Student: A lysine sits midway along the target strand that this nanobody faces, with hydrophobic residues before it and a glutamate after. The target is a dinitrogenase iron-molybdenum cofactor biosynthesis protein from Thermoproteaceae.

Its sequence is: MKLTVIVDSENRVTGPGEGEYILIYEVNGDAVGLIGKEPNPALQAEMHRGLYALRRVKELGADSLIVSEIGRPGFNLAKSLNLKVYIVPEGVSADDAVKMVISGKVNVANAPTHEHGHHEHGLEFR

The starting nanobody is: QVQLVESGGGLAKPGGSLRLSCVATGTLSNIIAMGWYRQAPGKDRELVAEIFNTGSTKYADSVKGRFTISRDDAKNAVYLQMSDLKSEDTAVYYCNIDDVRSGRGGISSDDYWGQGTRVTVSS

The predicted pose of the binder on its target:
Amino acid sequence: MKLTVIVDSENRVTGPGEGEYILIYEVNGDAVGLIGKEPNPALQAEMHRGLYALRRVKELGADSLIVSEIGRPGFNLAKSLNLKVYIVPEGVSADDAVKMVISGKVNVANAPTHEHGHHEHGLEFR
Amino acid sequence: QVQLVESGGGLAKPGGSLRLSCVATGTLSNIIAMGWYRQAPGKDRELVAEIFNTGSTKYADSVKGRFTISRDDAKNAVYLQMSDLKSEDTAVYYCNIDDVRSGRGGISSDDYWGQGTRVTVSS
Repeated sequence: MKLTVIVDSENRVTGPGEGEYILIYEVNGDAVGLIGKEPNPALQAEMHRGLYALRRVKELGADSLIVSEIGRPGFNLAKSLNLKVYIVPEGVSADDAVKMVISGKVNVANAPTHEHGHHEHGLEFR
Repeated sequence: QVQLVESGGGLAKPGGSLRLSCVATGTLSNIIAMGWYRQAPGKDRELVAEIFNTGSTKYADSVKGRFTISRDDAKNAVYLQMSDLKSEDTAVYYCNIDDVRSGRGGISSDDYWGQGTRVTVSS
């Protein structure tokens, strides 16, 4: 299976619109390999940045995505793409995050981490 | 041991073209990224262009639209087509390769650099 992680320049887990890179892991049973890395297209977008990351992850053929957070719009898109989302704390190394997921210490997310986009709702007040 | 052999540097006039080549030899596993960096006298080394094994590319703003990076995985080679050269492109250009090995002990990444090839753009 193909498992992706959104990371900063030090390969630490970030939100889908925040990290500089997409890392691509191949997982076969207990065997894990980093097979690819590329720039996160979210960083070229002005709005809906996390949605660009999710679309690219699916284009890369990923089954799963590891991020530190996901809002309602991103969660809904991930469901429509049949993309499993795993939430791992921000700053965890990508290798450790992958190990946490494949060992079963982290379950597939059933809900977003927050209900509204941080930068896409100019009139949301709470 | 991994060796990077760079070629294609030299003198150019403003508006001219050069093509840099870099071929990697030795024990390599999975080259996830190949790229070109440059260093002008008195300046820090900066990224020029990078190409990933997914086909995605990254360019410095100063070279976008003028330079094109490509790779040939069969030859473990990376190329930089430089067009519309400017005096500010004068620098030593370094080839860089990021090679990743995966195994039961985890994942390791090795970062290899060439010796550099000089590009001089002057009228």

Tutor: Numbering is sequential along each chain, not by an antibody scheme. Every structure and change in binding here is a prediction, not a measurement. Swaps go into the best nanobody so far, the parent.

Student: Take isoleucine in place of Asn30, alanine in place of Asn53 and methionine in place of Ser102. Asn53 hydrogen-bonds to the target's Ile35 backbone; the others graze the strand around Leu34. True or false: this design binds less tightly than the parent.

Tutor: True, predicted binding is far weaker, with no reliable placement on the target. Losing the backbone bond may matter, but the three swaps cannot be separated.

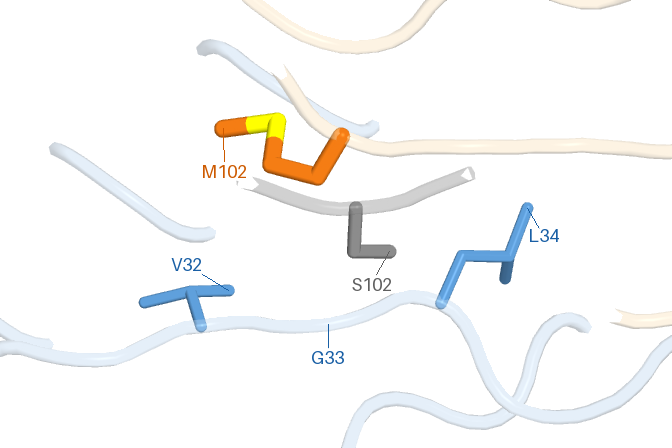
Methionine (new, orange) in place of Ser102 (old, gray), overlaid on the parent's pose, with target Val32, Gly33 and Leu34 in blue. These views use one predicted model apiece and draw its polar contacts as dashes; the discussion ignores those that don't recur across predictions.

Student: Lys58 brushes target Tyr21 and Pro39, while Ile107 rests against target Tyr25, Gly33 and Leu34. Does proline in place of Lys58, with valine in place of Ile107, reduce affinity?

Tutor: Yes, predicted affinity drops, and the binding position is uncertain. Proline may distort the backbone, or the shorter valine may cover less surface.

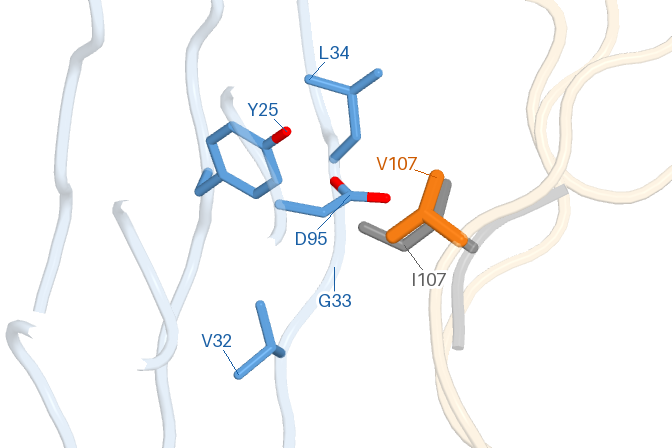
Valine in place of Ile107, with target Tyr25, Gly33 and Leu34.

Student: Ser56 hydrogen-bonds to target Glu38, and Val100 leans on target Leu34. If we put alanine in place of Ser56 and serine in place of Val100, do we lose affinity?

Tutor: Yes, computed affinity falls, and no dependable complex emerges. Removing a bonding hydroxyl and making a hydrophobic contact polar could each contribute.

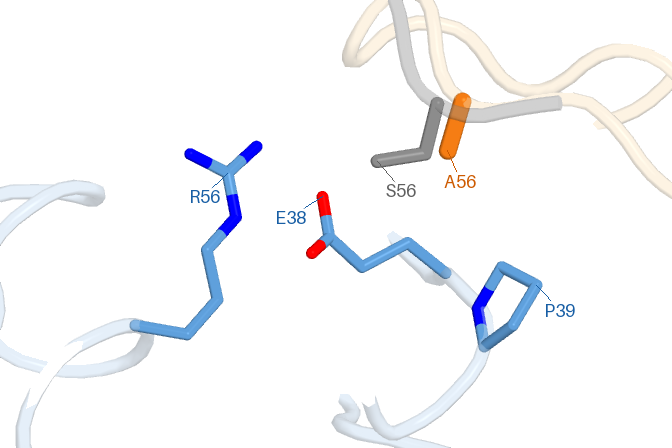
Alanine in place of Ser56, with target Glu38, Pro39 and Arg56.

Student: Consider aspartate in place of Phe52, and tyrosine in place of both Thr54 and Ser102. On the target, Phe52 covers Tyr21, Lys37, Glu38 and Pro39, Thr54 bonds to Glu38 and touches Leu60, and Ser102 skims Leu34. True or false: binding weakens.

Tutor: True, it is predicted to weaken greatly, with no clear docking. Aspartate probably suits Glu38 poorly and sacrifices the ring's packing, while the tyrosines may crowd the interface.

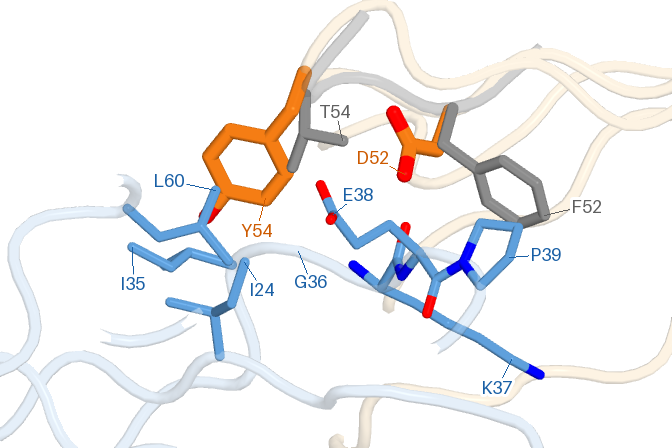
Aspartate in place of Phe52 and tyrosine in place of Thr54, overlaid on the parent's pose, with target Lys37, Glu38, Pro39 and Leu60.

Student: Asn30, in CDR1, hardly reaches target Leu34 and Ile35. Does leucine in place of Asn30 reduce affinity?

Tutor: No, it raises predicted affinity, and this becomes the parent. Leu30 settles against target Ile35, plausibly burying hydrophobic surface. The earlier isoleucine here came with other swaps, which may have masked a benefit.

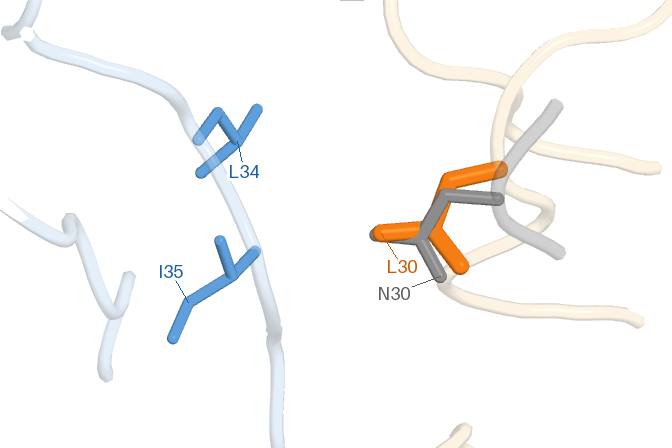
Leucine in place of Asn30, with target Leu34 and Ile35.

Student: Ile32 contacts target Leu34, Gly36 and Lys37; Phe52 and Val100 keep their partners. If we put glutamine in place of Ile32, histidine in place of Phe52 and methionine in place of Val100, do we lose affinity?

Tutor: Yes, modelled affinity falls sharply, leaving no trustworthy contacts. Making two packing residues more polar is a possible cause.

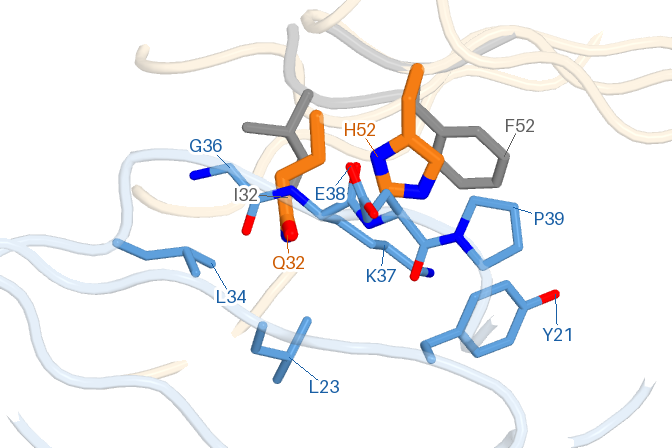
Glutamine in place of Ile32 and histidine in place of Phe52, overlaid on the parent's pose, with target Tyr21, Leu34, Lys37 and Pro39.

Student: True or false: tyrosine in place of Asn53, the CDR2 residue bonded to target Ile35, makes binding less tight.

Tutor: True, far less tight in the prediction, and the placement is unresolved. A bulky ring probably cannot reproduce the small amide's close approach to the backbone.

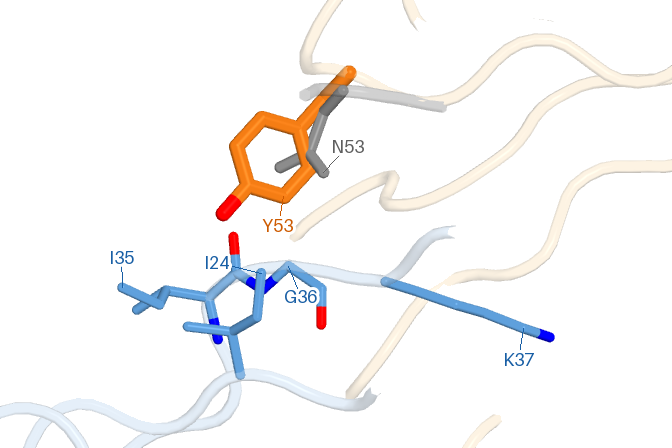
Tyrosine in place of Asn53, overlaid on the parent's pose, with target Ile24, Ile35, Gly36 and Lys37.

Student: Ile32 and Asn53 meet that same strand, while Ser108 grazes target Leu34 and Asp95. Do histidine in place of Ile32, proline in place of Asn53 and leucine in place of Ser108 reduce affinity?

Tutor: Yes, the predicted loss is large, with no convincing fit. Proline cannot donate a hydrogen bond, making it a suspect, though the others may contribute.

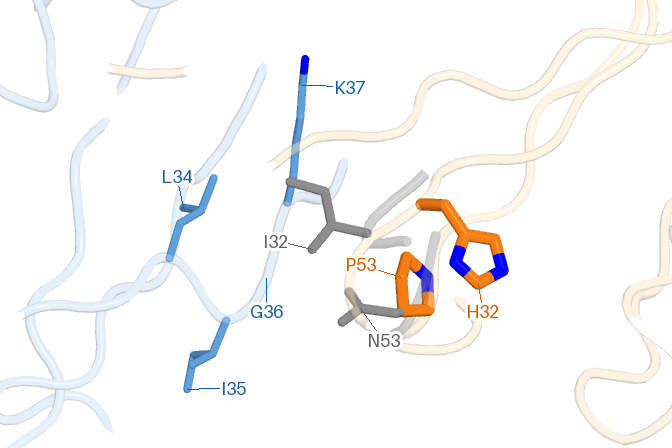
Histidine in place of Ile32 and proline in place of Asn53, with target Leu34 through Lys37.

Student: If we put only proline in place of Ser108, with its faint contacts, do we lose affinity?

Tutor: Yes, expected affinity falls. Pro108 makes no lasting contact. Binder Thr54 and Ser56 gain some packing, but Glu50 and Gly106 lose hydrogen bonds to target Tyr21 and Leu34, and Asp98 loses its salt bridge to target Lys37. Proline may reshape CDR3 and shift the whole fit.

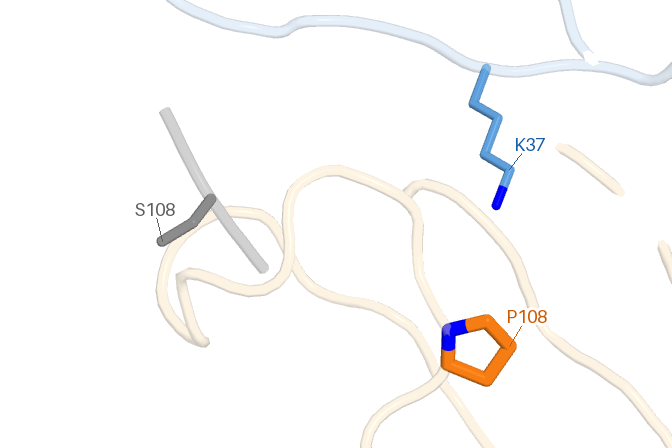
Proline in place of Ser108, with the parent overlaid on the new pose and target Lys37 drawn.

Student: Take arginine in place of Lys58, which just reaches target Tyr21 and Pro39, and glutamate in place of Asp98, which pairs with target Lys37. True or false: this binds less tightly.

Tutor: False; it is predicted to bind more tightly, and both swaps carry forward. Arg58 hydrogen-bonds to target Tyr21 and lies against both it and Pro39, while Glu98 keeps the salt bridge. Arginine's broad, flat end may suit this patch, though either swap could help.

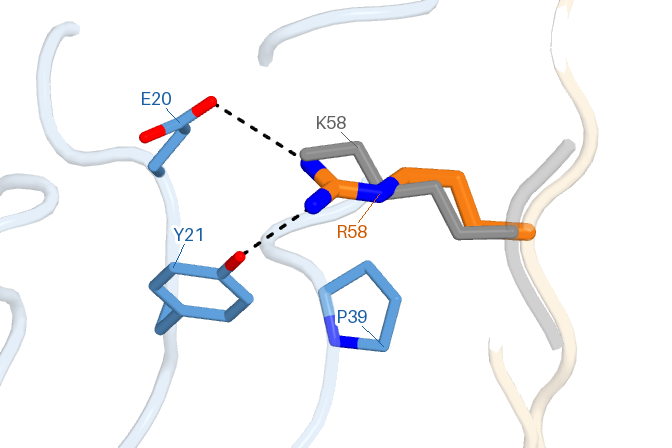
Arginine in place of Lys58, with target Glu20, Tyr21 and Pro39.

Student: Thr57, in CDR2, only brushes target Pro39. Does proline in place of Thr57 reduce affinity?

Tutor: Yes, computed affinity drops. Pro57 has no persistent contact, and the contacts don't explain the loss.

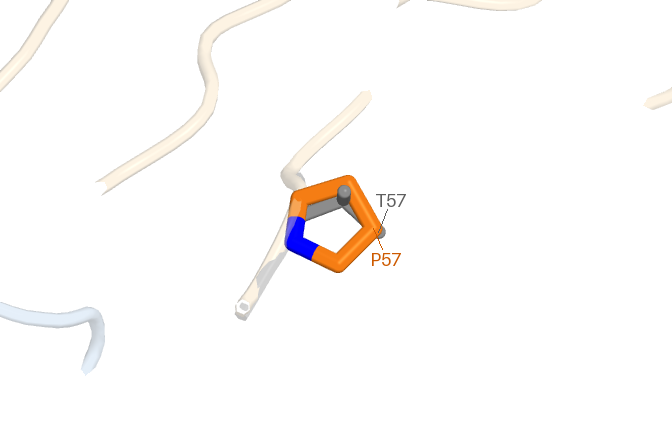
Proline in place of Thr57, with no target residue near enough to draw.

Student: Phe52 still spans target Tyr21 and Lys37 through Pro39, and Val100 meets target Leu34. If we put threonine in place of Phe52 and lysine in place of Val100, do we lose affinity?

Tutor: Yes, predicted affinity plunges, and no firm arrangement appears. Threonine is probably too small to replace the ring, and lysine may bring charge onto a hydrophobic patch.

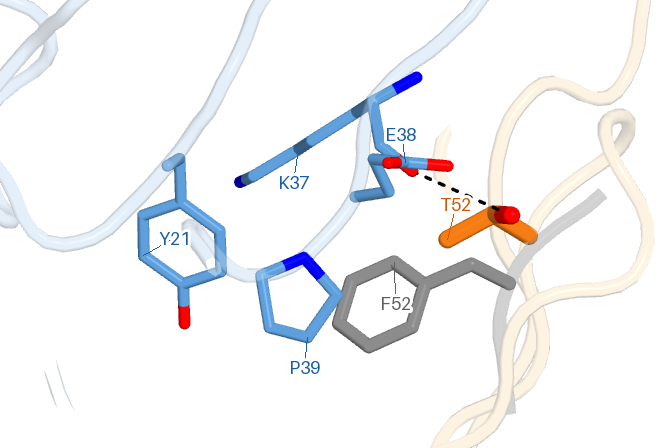
Threonine in place of Phe52, with target Tyr21, Lys37, Glu38 and Pro39.

Student: Consider valine in place of Ile32, asparagine in place of Ser102 and phenylalanine in place of Ser109. Ile32 touches target Leu34, Gly36 and Lys37, Ser102 has no stable partner, and Ser109 skims target Leu34. True or false: binding weakens.

Tutor: False; modelled binding tightens, making this the parent. Val32 keeps contact with target Lys37, Asn102 meets target Gly33 and bonds to the Leu34 backbone, and Phe109 covers target Asn11 and Leu34. Binder Asn53 adds a bond to the target's Lys37 backbone, Ile107 trades target Val32 for Leu34, and Gly106 loses its backbone bond. Fuller burial of Leu34 may explain the gain, but no swap is isolated.

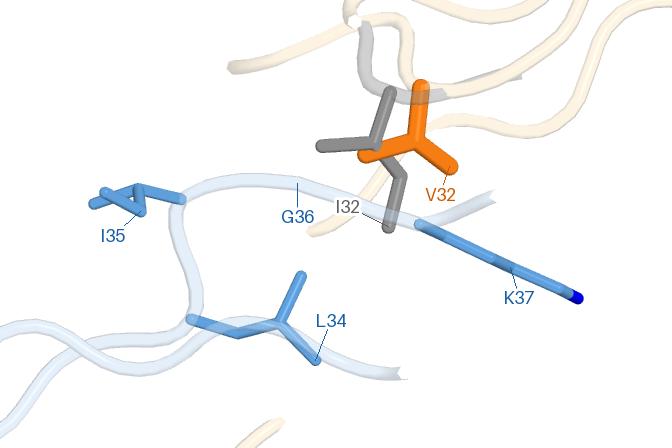
Valine in place of Ile32, with target Leu34 through Lys37.

Student: Gly103, in CDR3, has no regular target contact. Does serine in place of Gly103 reduce affinity?

Tutor: No, predicted affinity is about the same, and the parent stays. Serine finds no partner either, which probably explains the tolerance.

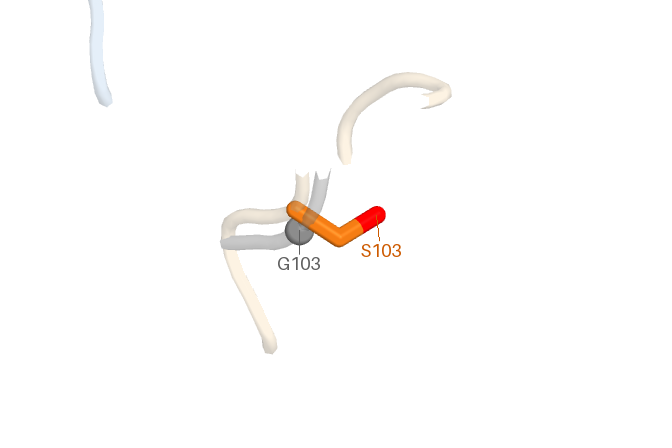
Serine in place of Gly103, with no target residue near enough to draw.

Student: Asn53 now bonds to the target backbone at Ile35 and Lys37. If we put aspartate in place of Asn53, do we lose affinity?

Tutor: Yes, computed affinity falls steeply, with no credible docking. Aspartate has nearly the same shape but is charged and lacks the amide's hydrogen-bond donor, so size alone seems insufficient.

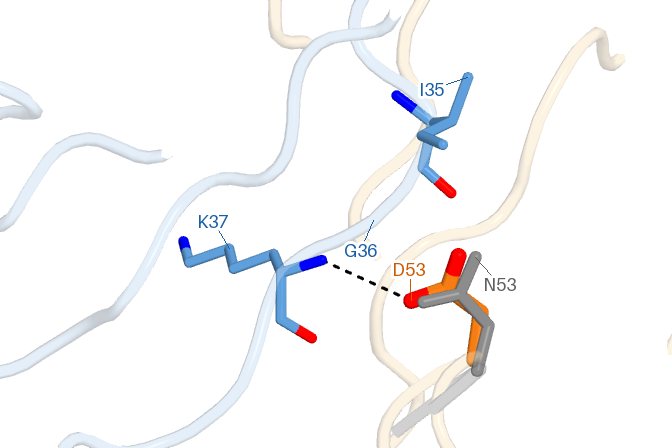
Aspartate in place of Asn53, with target Ile35, Gly36 and Lys37.

Student: The binder's Ser56 hydrogen-bonds to target Glu38 and Arg56. True or false: aspartate in place of Ser56 weakens binding.

Tutor: True, by a wide predicted margin. Asp56 touches target Pro39 but sits close to Glu38, where repulsion likely outweighs any attraction to the arginine.

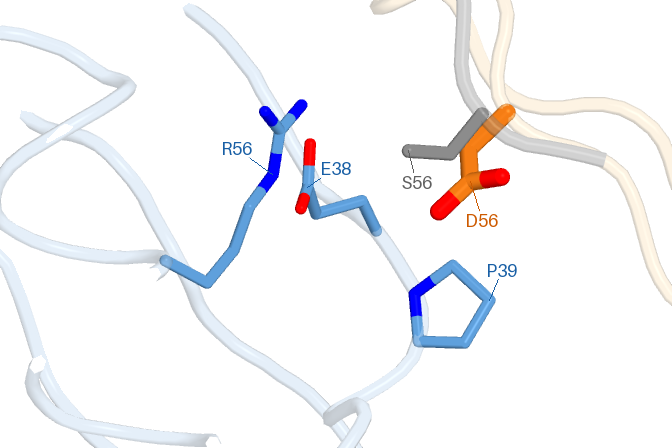
Aspartate in place of Ser56, with target Glu38, Pro39 and Arg56.

Student: Glu98 lies against target Lys37 in a salt bridge. Does methionine in place of Glu98 reduce affinity?

Tutor: Yes, it greatly reduces predicted affinity. Met98 holds no contact, and binder Asn53 loses its bond to the Lys37 backbone. The charge pair may also steady neighbouring contacts.

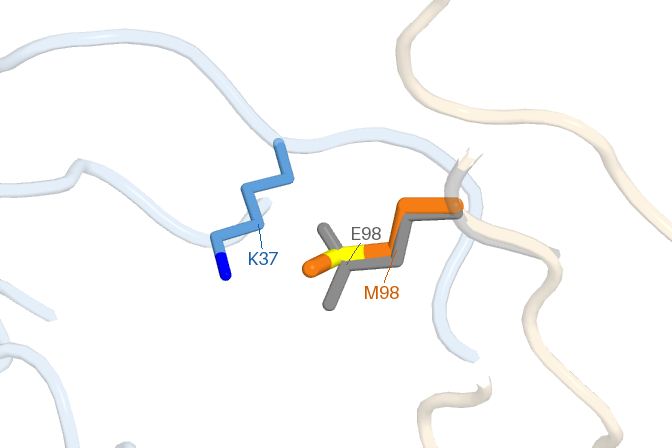
Methionine in place of Glu98, with target Lys37.

Student: Arg58 now forms a salt bridge with target Glu20 besides contacting Tyr21 and Pro39, and Asn102 holds target Gly33 and Leu34. If we put lysine in place of Arg58 and serine in place of Asn102, do we lose affinity?

Tutor: Yes, expected affinity falls. Lys58 scarcely reaches those three partners, while Ser102 keeps the backbone bond but loses the Gly33 packing. Positive charge alone may not replace arginine, though either swap could be responsible.

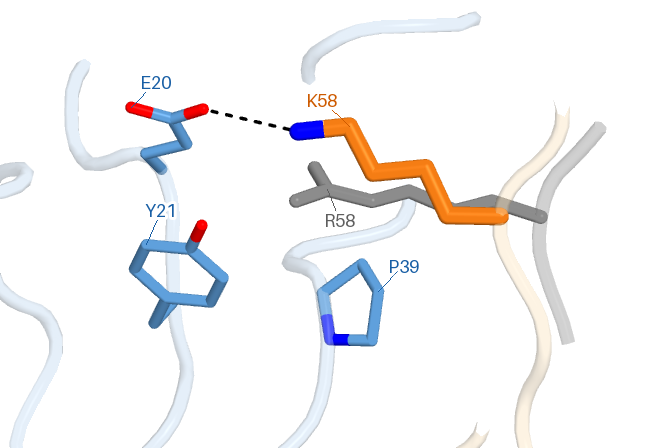
Lysine in place of Arg58, with target Glu20, Tyr21 and Pro39.

Student: Which design is best overall?

Tutor: The one carrying Leu30, Val32, Arg58, Glu98, Asn102 and Phe109. It is predicted to bind far better than the start, with moderate confidence in its interface.

Its sequence is: QVQLVESGGGLAKPGGSLRLSCVATGTLSLIVAMGWYRQAPGKDRELVAEIFNTGSTRYADSVKGRFTISRDDAKNAVYLQMSDLKSEDTAVYYCNIEDVRNGRGGISFDDYWGQGTRVTVSS

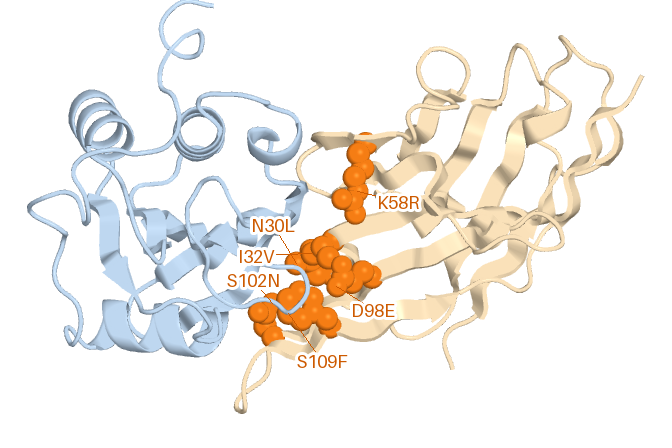
The final complex, with the target pale blue, the binder pale orange and side chains that differ from the start as orange spheres.

Student: What does this target want from a binder?

Tutor: From single swaps, the predictions favor an amide at binder position 53 for the target's strand backbone, an acid at 98 for Lys37, serine over an acid at 56 beside Glu38, and leucine at 30 against Ile35. From combined swaps, less certainly, they favor phenylalanine at 52 and arginine at 58 over target Tyr21 and Pro39, an aliphatic residue at 32, and hydrophobic side chains at 100, 107 and 109 around target Leu34, whose backbone bonds to asparagine at 102. They disfavor negative charge near target Glu38, a ring or acid at binder position 53, losing the charge at 98, and proline at 57 or 108, even though those two positions hardly touch the target.